Working Through a Nanobody Interface on a Neisseriaceae Ig-like Domain Protein

The target is an Ig-like domain-containing protein from Neisseriaceae, a family of bacteria; the chain shown may be one domain of it. The binder is a nanobody, a single antibody domain of 118 residues. Every structure and every effect on binding described here is computed by a model, not measured at the bench, so none of it counts as experimental evidence.

Target sequence: MKKALFLALCGLFAAAAHAGCTESGQQCVHYKNGNVAGEGACSVKKCQTPTGSSLSWKQKNGPAVSVETDAKSGKTLVNKKPGGQVKNGNAASMGLTCYAADANKNEQFCATSY

Starting binder sequence: EVQLVESGGGLVQPGGSLRLSCAASGYTVSDYDMGWYRQAPGKGREFVAAIFYSGSTHYADSVKGRFTISRDNSKNTVYLQMNSLRAEDTAVYYCAAGERSIYGPSYWGQGTQVTVSS

Residues are numbered sequentially along each chain. The target's site joins a short helical stretch, Gly89 to Met94, to neighbouring strands and loops that carry Gln26, Gln27, Tyr31, Gly34, Val36, Glu39, Asn106 and Gln108. It is largely polar, with greasy spots at Met94 and Leu96 and a negative charge at Glu39. The binder meets it mostly through CDR3, helped by CDR2, Asp33 of CDR1 and a few framework residues. At each step, substitutions are made on the incumbent, the best design so far, which at first is the starting binder.

Would you expect Asp33Asn/Ile102Pro, one substitution in CDR1 and one in CDR3, to loosen this binder's hold on the target?

Yes, the predicted hold loosens greatly, and the incumbent stays. In it, Asp33 rests against the target's Met94, though close to the like charge of Glu39. Ile102 lies against Tyr31, Gly34, Asn88, Asn106 and Gln108 and shares a backbone-to-backbone hydrogen bond with Gly34. The variant has no reliable modelled pose, so its new contacts can't be read. Losing the greasy isoleucine may matter, but the two changes are not separated.

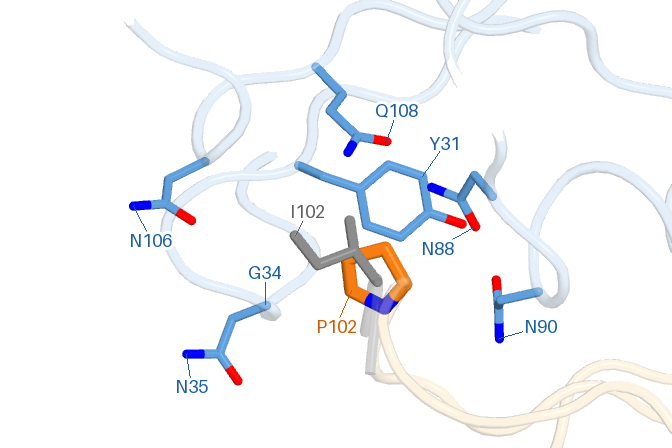
Close-up of Ile102Pro, with the old side chain in gray, the new one in orange and target residues, including Tyr31, Gly34 and Asn106, in blue. The close-ups each come from a single predicted structure, whose polar contacts are dashed; the text counts only contacts that most of the models share.

Does Tyr53Trp/Arg100Gln, in CDR2 and CDR3, strengthen the binding of the binder to the target?

No, binding is predicted to get much weaker, and the incumbent stands. Tyr53 only grazes the target's Glu39. Arg100 does far more: a salt bridge with Glu39, contact with Val36 and a backbone-to-backbone hydrogen bond with Val36. The model again offers no dependable pose. A likely factor is charge, since neutral glutamine cannot form that salt bridge.

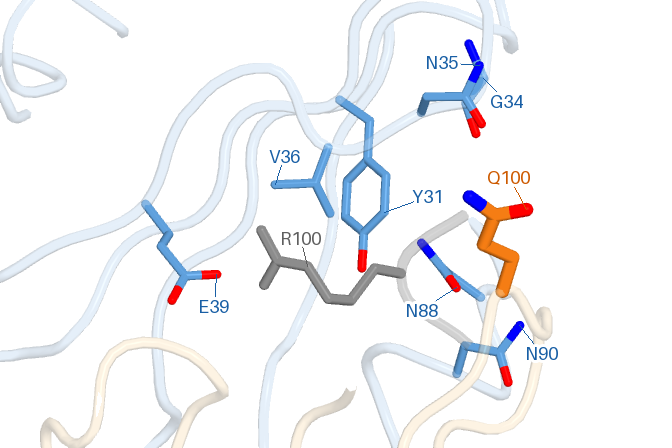
Close-up of Arg100Gln, the variant laid onto the earlier design's pose, with the target's Val36 and Glu39 among the residues drawn.

Would Gly104Val/Pro105Glu, side by side in CDR3, help or hurt the interaction with the target?

Hurt, by the model's estimate, so the incumbent is kept. Locally little changes: residue 104 keeps its backbone hydrogen bond to the target's Asn90, and residue 105 still just grazes Asn90. The losses lie elsewhere. The binder's Tyr37 gives up a hydrogen bond to the backbone of Gly95, and Ile102 leaves Asn88 and Gln108. Perhaps the bulkier valine disturbs the loop, though Pro105Glu could share the blame.

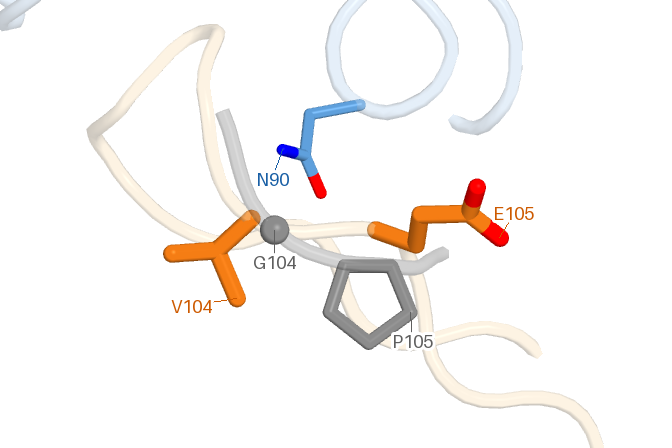
Close-up of Gly104Val/Pro105Glu beside the target's Asn90.

Suppose His58Tyr/Glu99Arg, in CDR2 and CDR3, were introduced into the binder. What would happen to its binding?

It would likely improve, according to the prediction, and this variant becomes the incumbent. His58 touches only the target's Thr112; Tyr58 reaches Gln26, Gln27 and Thr112 and hydrogen-bonds to Gln26. Arg99 keeps the backbone hydrogen bond to Asn90 that Glu99 had, and adds side-chain contact there. A larger ring with a polar hydroxyl plausibly suits this glutamine-lined edge, but the pair is credited together.

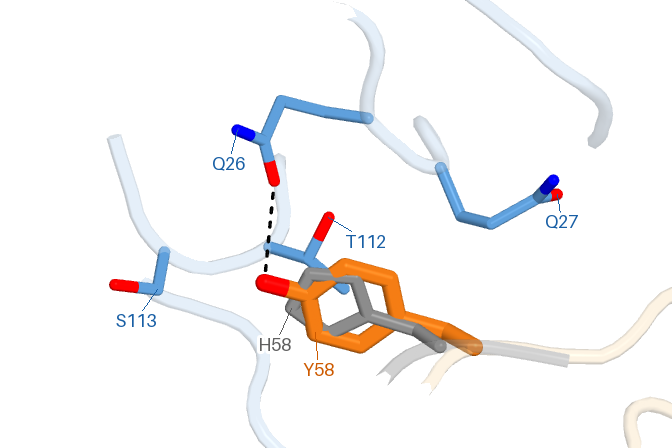
Close-up of His58Tyr, with the target's Gln26, Gln27, Thr112 and Ser113 drawn.

Is binding gained or reduced with Phe52Met/Ser54His/Arg99Glu/Pro105Ala, two substitutions in CDR2 and two in CDR3?

Reduced, and by a large margin in the model; the incumbent is unchanged. Phe52 covers the target's Gln27, Val29, Met94 and Leu96, while Met52 covers only Glu39 and Met94. Ser54 holds Glu39 through backbone and side-chain hydrogen bonds plus close contact; His54 keeps one hydrogen bond. Glu99 loses arginine's contact with Asn90, and Ala105 loses proline's faint touch there. Tyr58 also lets go of Gln26 and Thr112, and Arg100 loses its backbone bond to Val36, against one small gain, Ala96 touching Ser93. Losing the aromatic ring at 52 may contribute, but four changes are entangled.

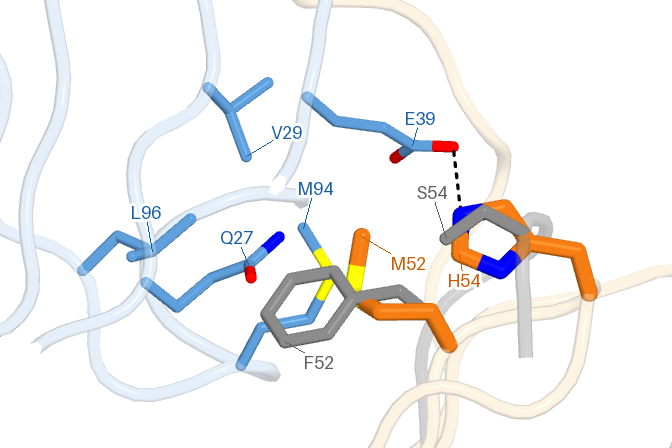
Close-up of Phe52Met/Ser54His, with the target's Gln27, Val29, Glu39, Met94 and Leu96 drawn.

Would the Thr57Ser/Arg99Tyr variant, changed in CDR2 and CDR3, be a stronger or a weaker candidate for binding the target?

Weaker, it seems from the prediction, and the incumbent remains. Yet the contacts barely differ. Residue 57 grazes the target's Gln27 in both versions, and Tyr99 matches Arg99 in its backbone hydrogen bond and its contact with Asn90. The contacts do not explain this result.

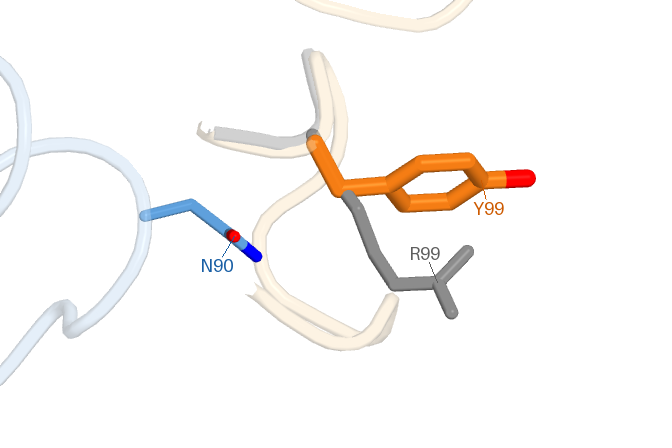
Close-up of Arg99Tyr beside the target's Asn90.

Would you expect Tyr103Gln/Gly104Asn, both in CDR3, to loosen this binder's hold on the target?

Yes, the modelled hold loosens severely, and the incumbent stays in place. Tyr103 sits against the target's Gly34, hydrogen-bonds to Asn106 and makes a backbone hydrogen bond to Asn90; Gly104 makes another to Asn90. No trustworthy pose emerges for the variant. Glutamine is polar but lacks tyrosine's aromatic ring, which may be part of the trouble.

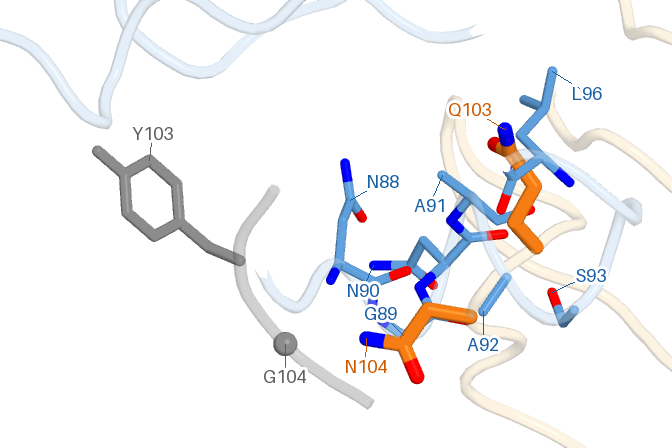
Close-up of Tyr103Gln/Gly104Asn, the variant laid onto the earlier design's pose, with the target's Asn88 to Ser93, Leu96 and Thr97 drawn.

Does Tyr58His/Arg99Ser, in CDR2 and CDR3, strengthen the binding of the binder to the target?

No, binding is predicted to get weaker, so the incumbent carries on. His58 returns to touching only the target's Thr112, giving up Gln26 and Gln27. Ser99 keeps the backbone hydrogen bond to Asn90 but not the side-chain contact. Nearby, Tyr103 gains contact with Asn106 while losing Gly34 and its backbone bond to Asn90. The shorter side chains probably reach less of the target.

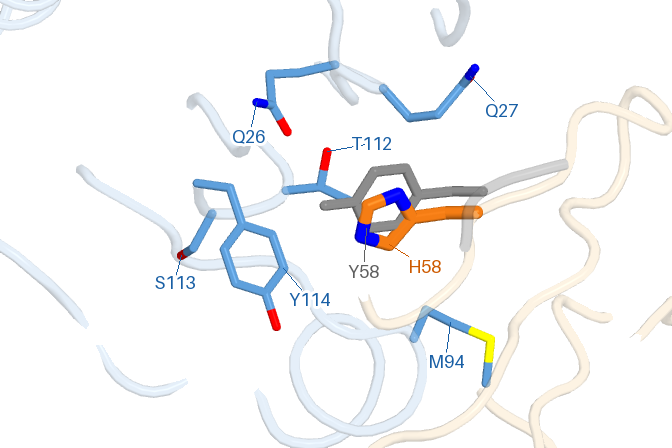
Close-up of Tyr58His, with the target's Gln26, Gln27, Thr112 and Ser113 among the residues drawn.

Would Ser101Thr/Ser106Pro, both in CDR3, help or hurt the interaction with the target?

Help, the model suggests, and the variant becomes the incumbent. Ser101 leans on the target's Asn35; Thr101 instead hydrogen-bonds to the backbone of Gly34, while its own backbone bond to Asn90 persists. Ser106 touches Asn90 alone, whereas Pro106 touches Gly89, Asn90 and Ser93. Tyr37 loses its hydrogen bond to Gly95's backbone. Proline's larger nonpolar surface may help, though the two changes arrive together.

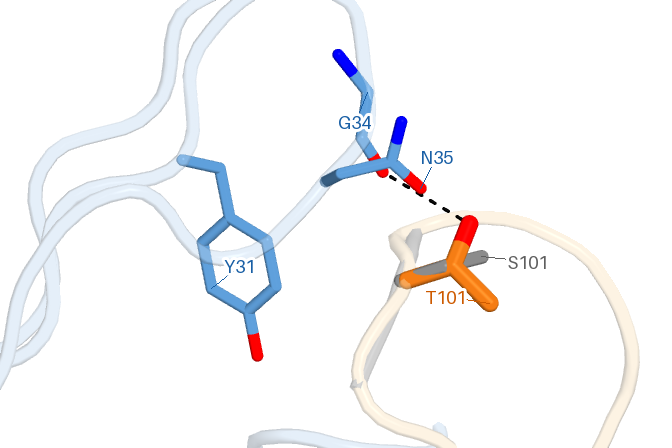
Close-up of Ser101Thr, with the target's Tyr31, Gly34 and Asn35 drawn.

Suppose Pro105Glu/Pro106Gly, neighbours in CDR3, were introduced into the binder. What would happen to its binding?

It would probably weaken, on the model's account, and the incumbent is retained. Glu105 gains a salt bridge with the target's Lys87, and Tyr37 regains its bond to Gly95's backbone. But Gly106 merely skims Gly89, Asn90 and Ser93, and Gly104 loses its backbone hydrogen bond to Asn90. Glycine has no side chain to replace proline's surface, a plausible cost that the new salt bridge does not appear to repay.

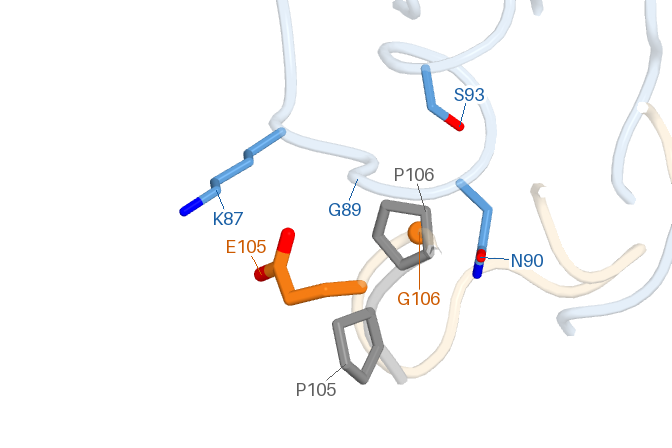
Close-up of Pro106Gly/Pro105Glu, with the target's Lys87, Gly89, Asn90 and Ser93 drawn.

Is binding gained or reduced with Ile102Leu/Gly104Ser, both in CDR3?

Reduced, in the prediction, leaving the incumbent as it was. Leu102 reproduces every contact of Ile102, with the target's Tyr31, Gly34, Asn106 and Gln108, and Ser104 keeps the backbone bond to Asn90. Thr101 even gains a hydrogen bond to Asn35. What disappears is Ser54's whole hold on Glu39, over in CDR2. The contacts don't show why changes in CDR3 should cost that.

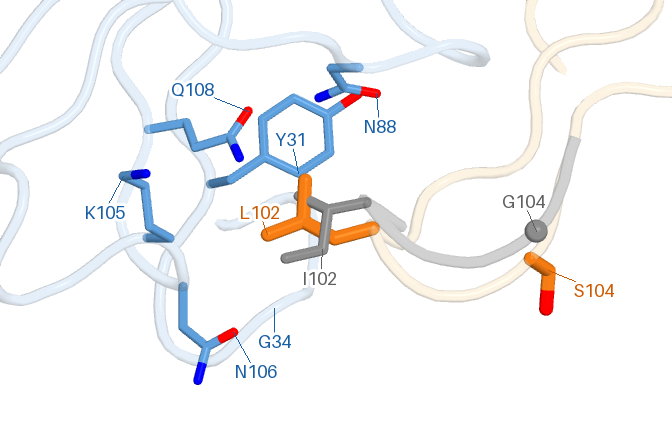
Close-up of Ile102Leu/Gly104Ser, with the target's Tyr31, Gly34, Asn106 and Gln108 among the residues drawn.

Would the Ser54Glu/Tyr103Thr variant, changed in CDR2 and CDR3, be a stronger or a weaker candidate for binding the target?

Weaker, it seems by computation, and the incumbent holds. Glu54 still touches the target's Glu39 but loses both hydrogen bonds and brings a like charge close. Thr103 keeps only the backbone bond to Asn90, dropping Gly34 and Asn106. Ser56's new hydrogen bond to Gln27 and Ile102's contact with Asn88 do not seem to compensate. Repulsion between the two glutamates is a reasonable suspect.

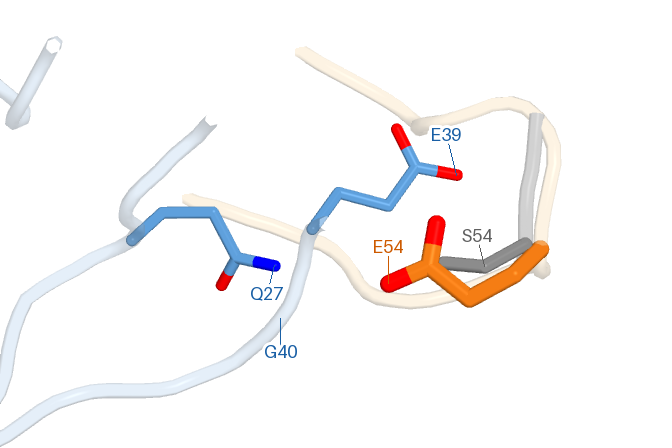
Close-up of Ser54Glu, with the target's Gln27, Glu39 and Gly40 drawn.

Would you expect Met34Leu/Ile102Asn, in CDR1 and CDR3, to loosen this binder's hold on the target?

Yes, it is expected to loosen, and the incumbent is kept. The whole pose shifts. Asn102 keeps the backbone pairing with the target's Gly34 and adds a backbone hydrogen bond to Asn35, but its side chain no longer covers Tyr31, Gly34, Asn106 or Gln108. Residue 34 trades a faint touch on Met94 for one on Ser93. Asp33 gains contacts with Asn90 and Ser93, while Ser54 loses Glu39. Polar asparagine is probably a poor stand-in for greasy isoleucine.

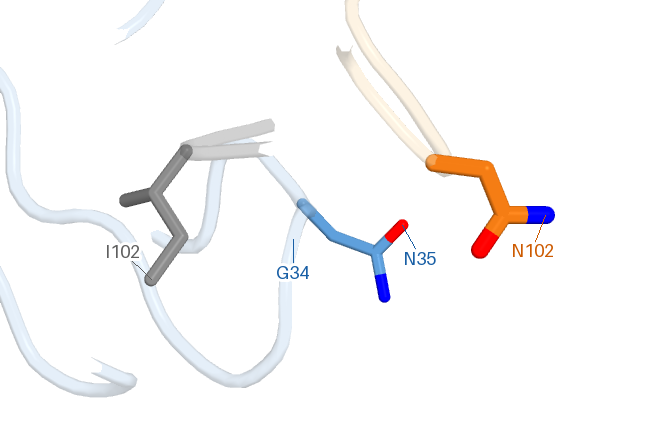
Close-up of Ile102Asn, the old binder laid onto the new pose, with the target's Gly34 and Asn35 drawn.

Does Tyr53His/Ile102Pro, in CDR2 and CDR3, strengthen the binding of the binder to the target?

No, the predicted binding gets weaker, and the incumbent survives. His53 grazes the target's Glu39 just as Tyr53 does. Pro102 still meets Tyr31 and Gly34, but loses Asn106, Gln108 and the backbone pairing with Gly34. Ser54's contacts with Glu39 vanish too. Proline's smaller side chain likely covers less of this patch.

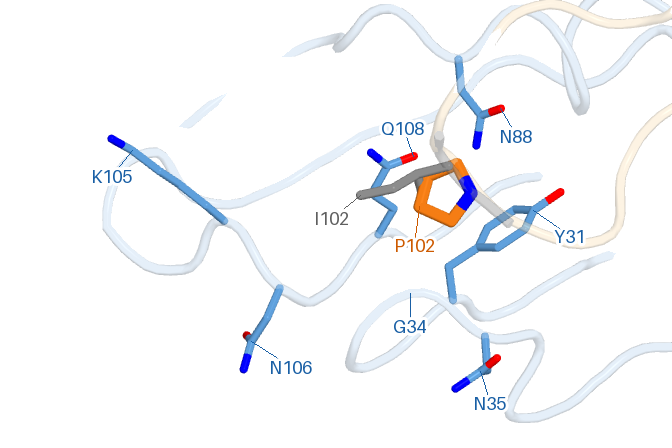
Close-up of Ile102Pro, with the target's Tyr31, Gly34, Asn106 and Gln108 among the residues drawn.

Would Val29Ile/Tyr32Leu/Gly98Ala/Pro105Glu, two substitutions in CDR1 and two in CDR3, help or hurt the interaction with the target?

Help, as modelled, and this variant becomes the incumbent. Residues 29 and 32 have no steady contact with the target before or after. Gly98 grazes Asn90, Ser93 and Met94; Ala98 settles firmly against Asn90 and Met94. Glu105 only brushes Gly89 and Asn90. Arg99 loses its side-chain contact with Asn90, and Gly104 its backbone bond there. Alanine's small nonpolar group may account for some of the gain, but nothing isolates it.

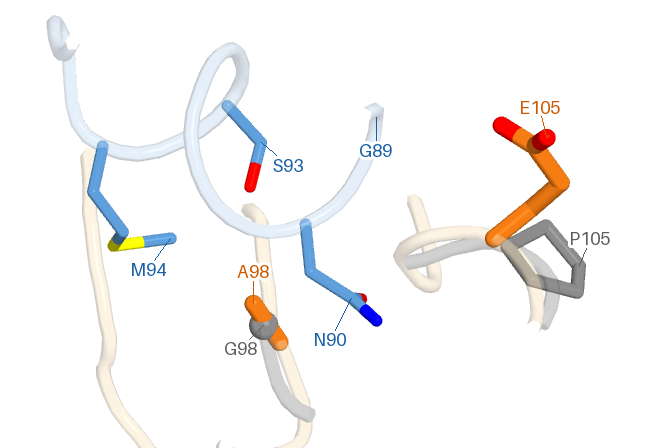
Close-up of Gly98Ala/Pro105Glu, with the target's Gly89, Asn90, Ser93 and Met94 drawn.

Suppose Gly35Trp/Ile102His, in CDR1 and CDR3, were introduced into the binder. What would happen to its binding?

It would probably weaken drastically, the model indicates, and the incumbent stays. Gly35 just grazes the target's Met94, while Ile102 keeps its broad contact with Tyr31, Gly34, Asn106 and Gln108. The variant yields no pose worth trusting. Tryptophan is far bulkier than glycine and histidine more polar than isoleucine; either could be to blame.

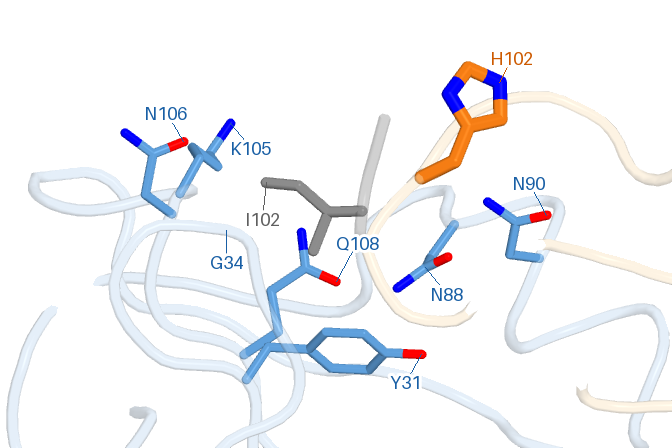
Close-up of Ile102His, the variant laid onto the earlier design's pose, with the target's Tyr31, Gly34, Asn106 and Gln108 among the residues drawn.

Is binding gained or reduced with Asp33Ser/Phe52Ile/Ser56Arg/Ala98Arg, spread over all three CDRs?

Reduced, and heavily, in the prediction; the incumbent is not replaced. Before the change, Asp33 touches the target's Met94, Phe52 covers Gln27, Met94 and Leu96, Ser56 grazes Gln27, and Ala98 sits against Asn90 and Met94. Afterwards no pose is reliable enough to read. Bulky, charged arginine may not fit where small alanine does, but any of the four could matter.

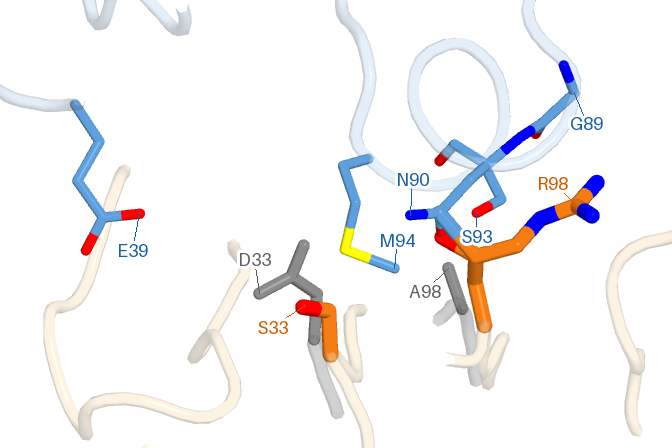
Close-up of Ala98Arg/Asp33Ser, with the target's Glu39, Gly89, Asn90, Ser93 and Met94 drawn.

The best design overall is therefore the one carrying His58Tyr, Glu99Arg, Ser101Thr, Ser106Pro, Val29Ile, Tyr32Leu, Gly98Ala and Pro105Glu, predicted to bind far better than the starting binder.

Final binder sequence: EVQLVESGGGLVQPGGSLRLSCAASGYTISDLDMGWYRQAPGKGREFVAAIFYSGSTYYADSVKGRFTISRDNSKNTVYLQMNSLRAEDTAVYYCAAARRTIYGEPYWGQGTQVTVSS

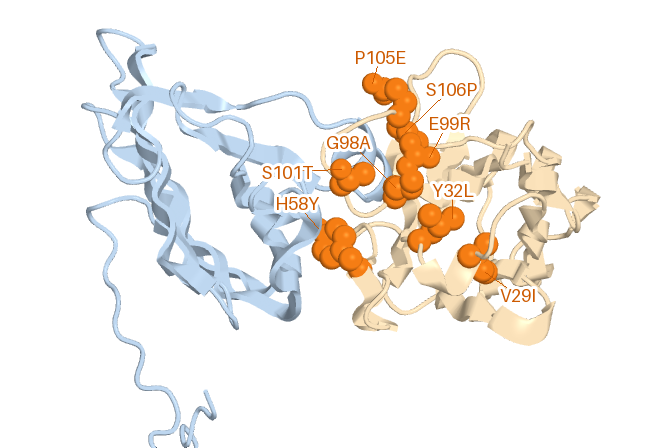
The whole final complex, with the target in pale blue, the binder in pale orange and the side chains that differ from the start as orange spheres.

What does this target want from a binder? The predictions favor a greasy, branched isoleucine at 102, against the target's Tyr31, Gly34, Asn106 and Gln108: proline, asparagine, histidine and even leucine all fare worse, though always alongside another change. They favor tyrosine at 103, and an aromatic phenylalanine at 52 over Gln27, Met94 and Leu96. Near Glu39, they favor a positive arginine at 100 and a small, hydrogen-bonding serine at 54, and they caution against a second negative charge there. Asp33 is an exception to simple charge logic, since both variants that replace it do much worse, in company with other changes.

At the edges, tyrosine at 58 suits Gln26, Gln27 and Thr112, the best-supported gain because reverting it accompanies a loss. Against the helical stretch, small or compact nonpolar residues look best: alanine at 98 and proline at 106. Threonine at 101 and arginine at 99 belong to improved designs, but their own shares are unproven. Glycine at 104 is best left alone. Position 105 stays ambiguous, as glutamate appears in both weaker and stronger variants. Above all, the predictions advise against trading a well-placed side chain for a single new contact elsewhere.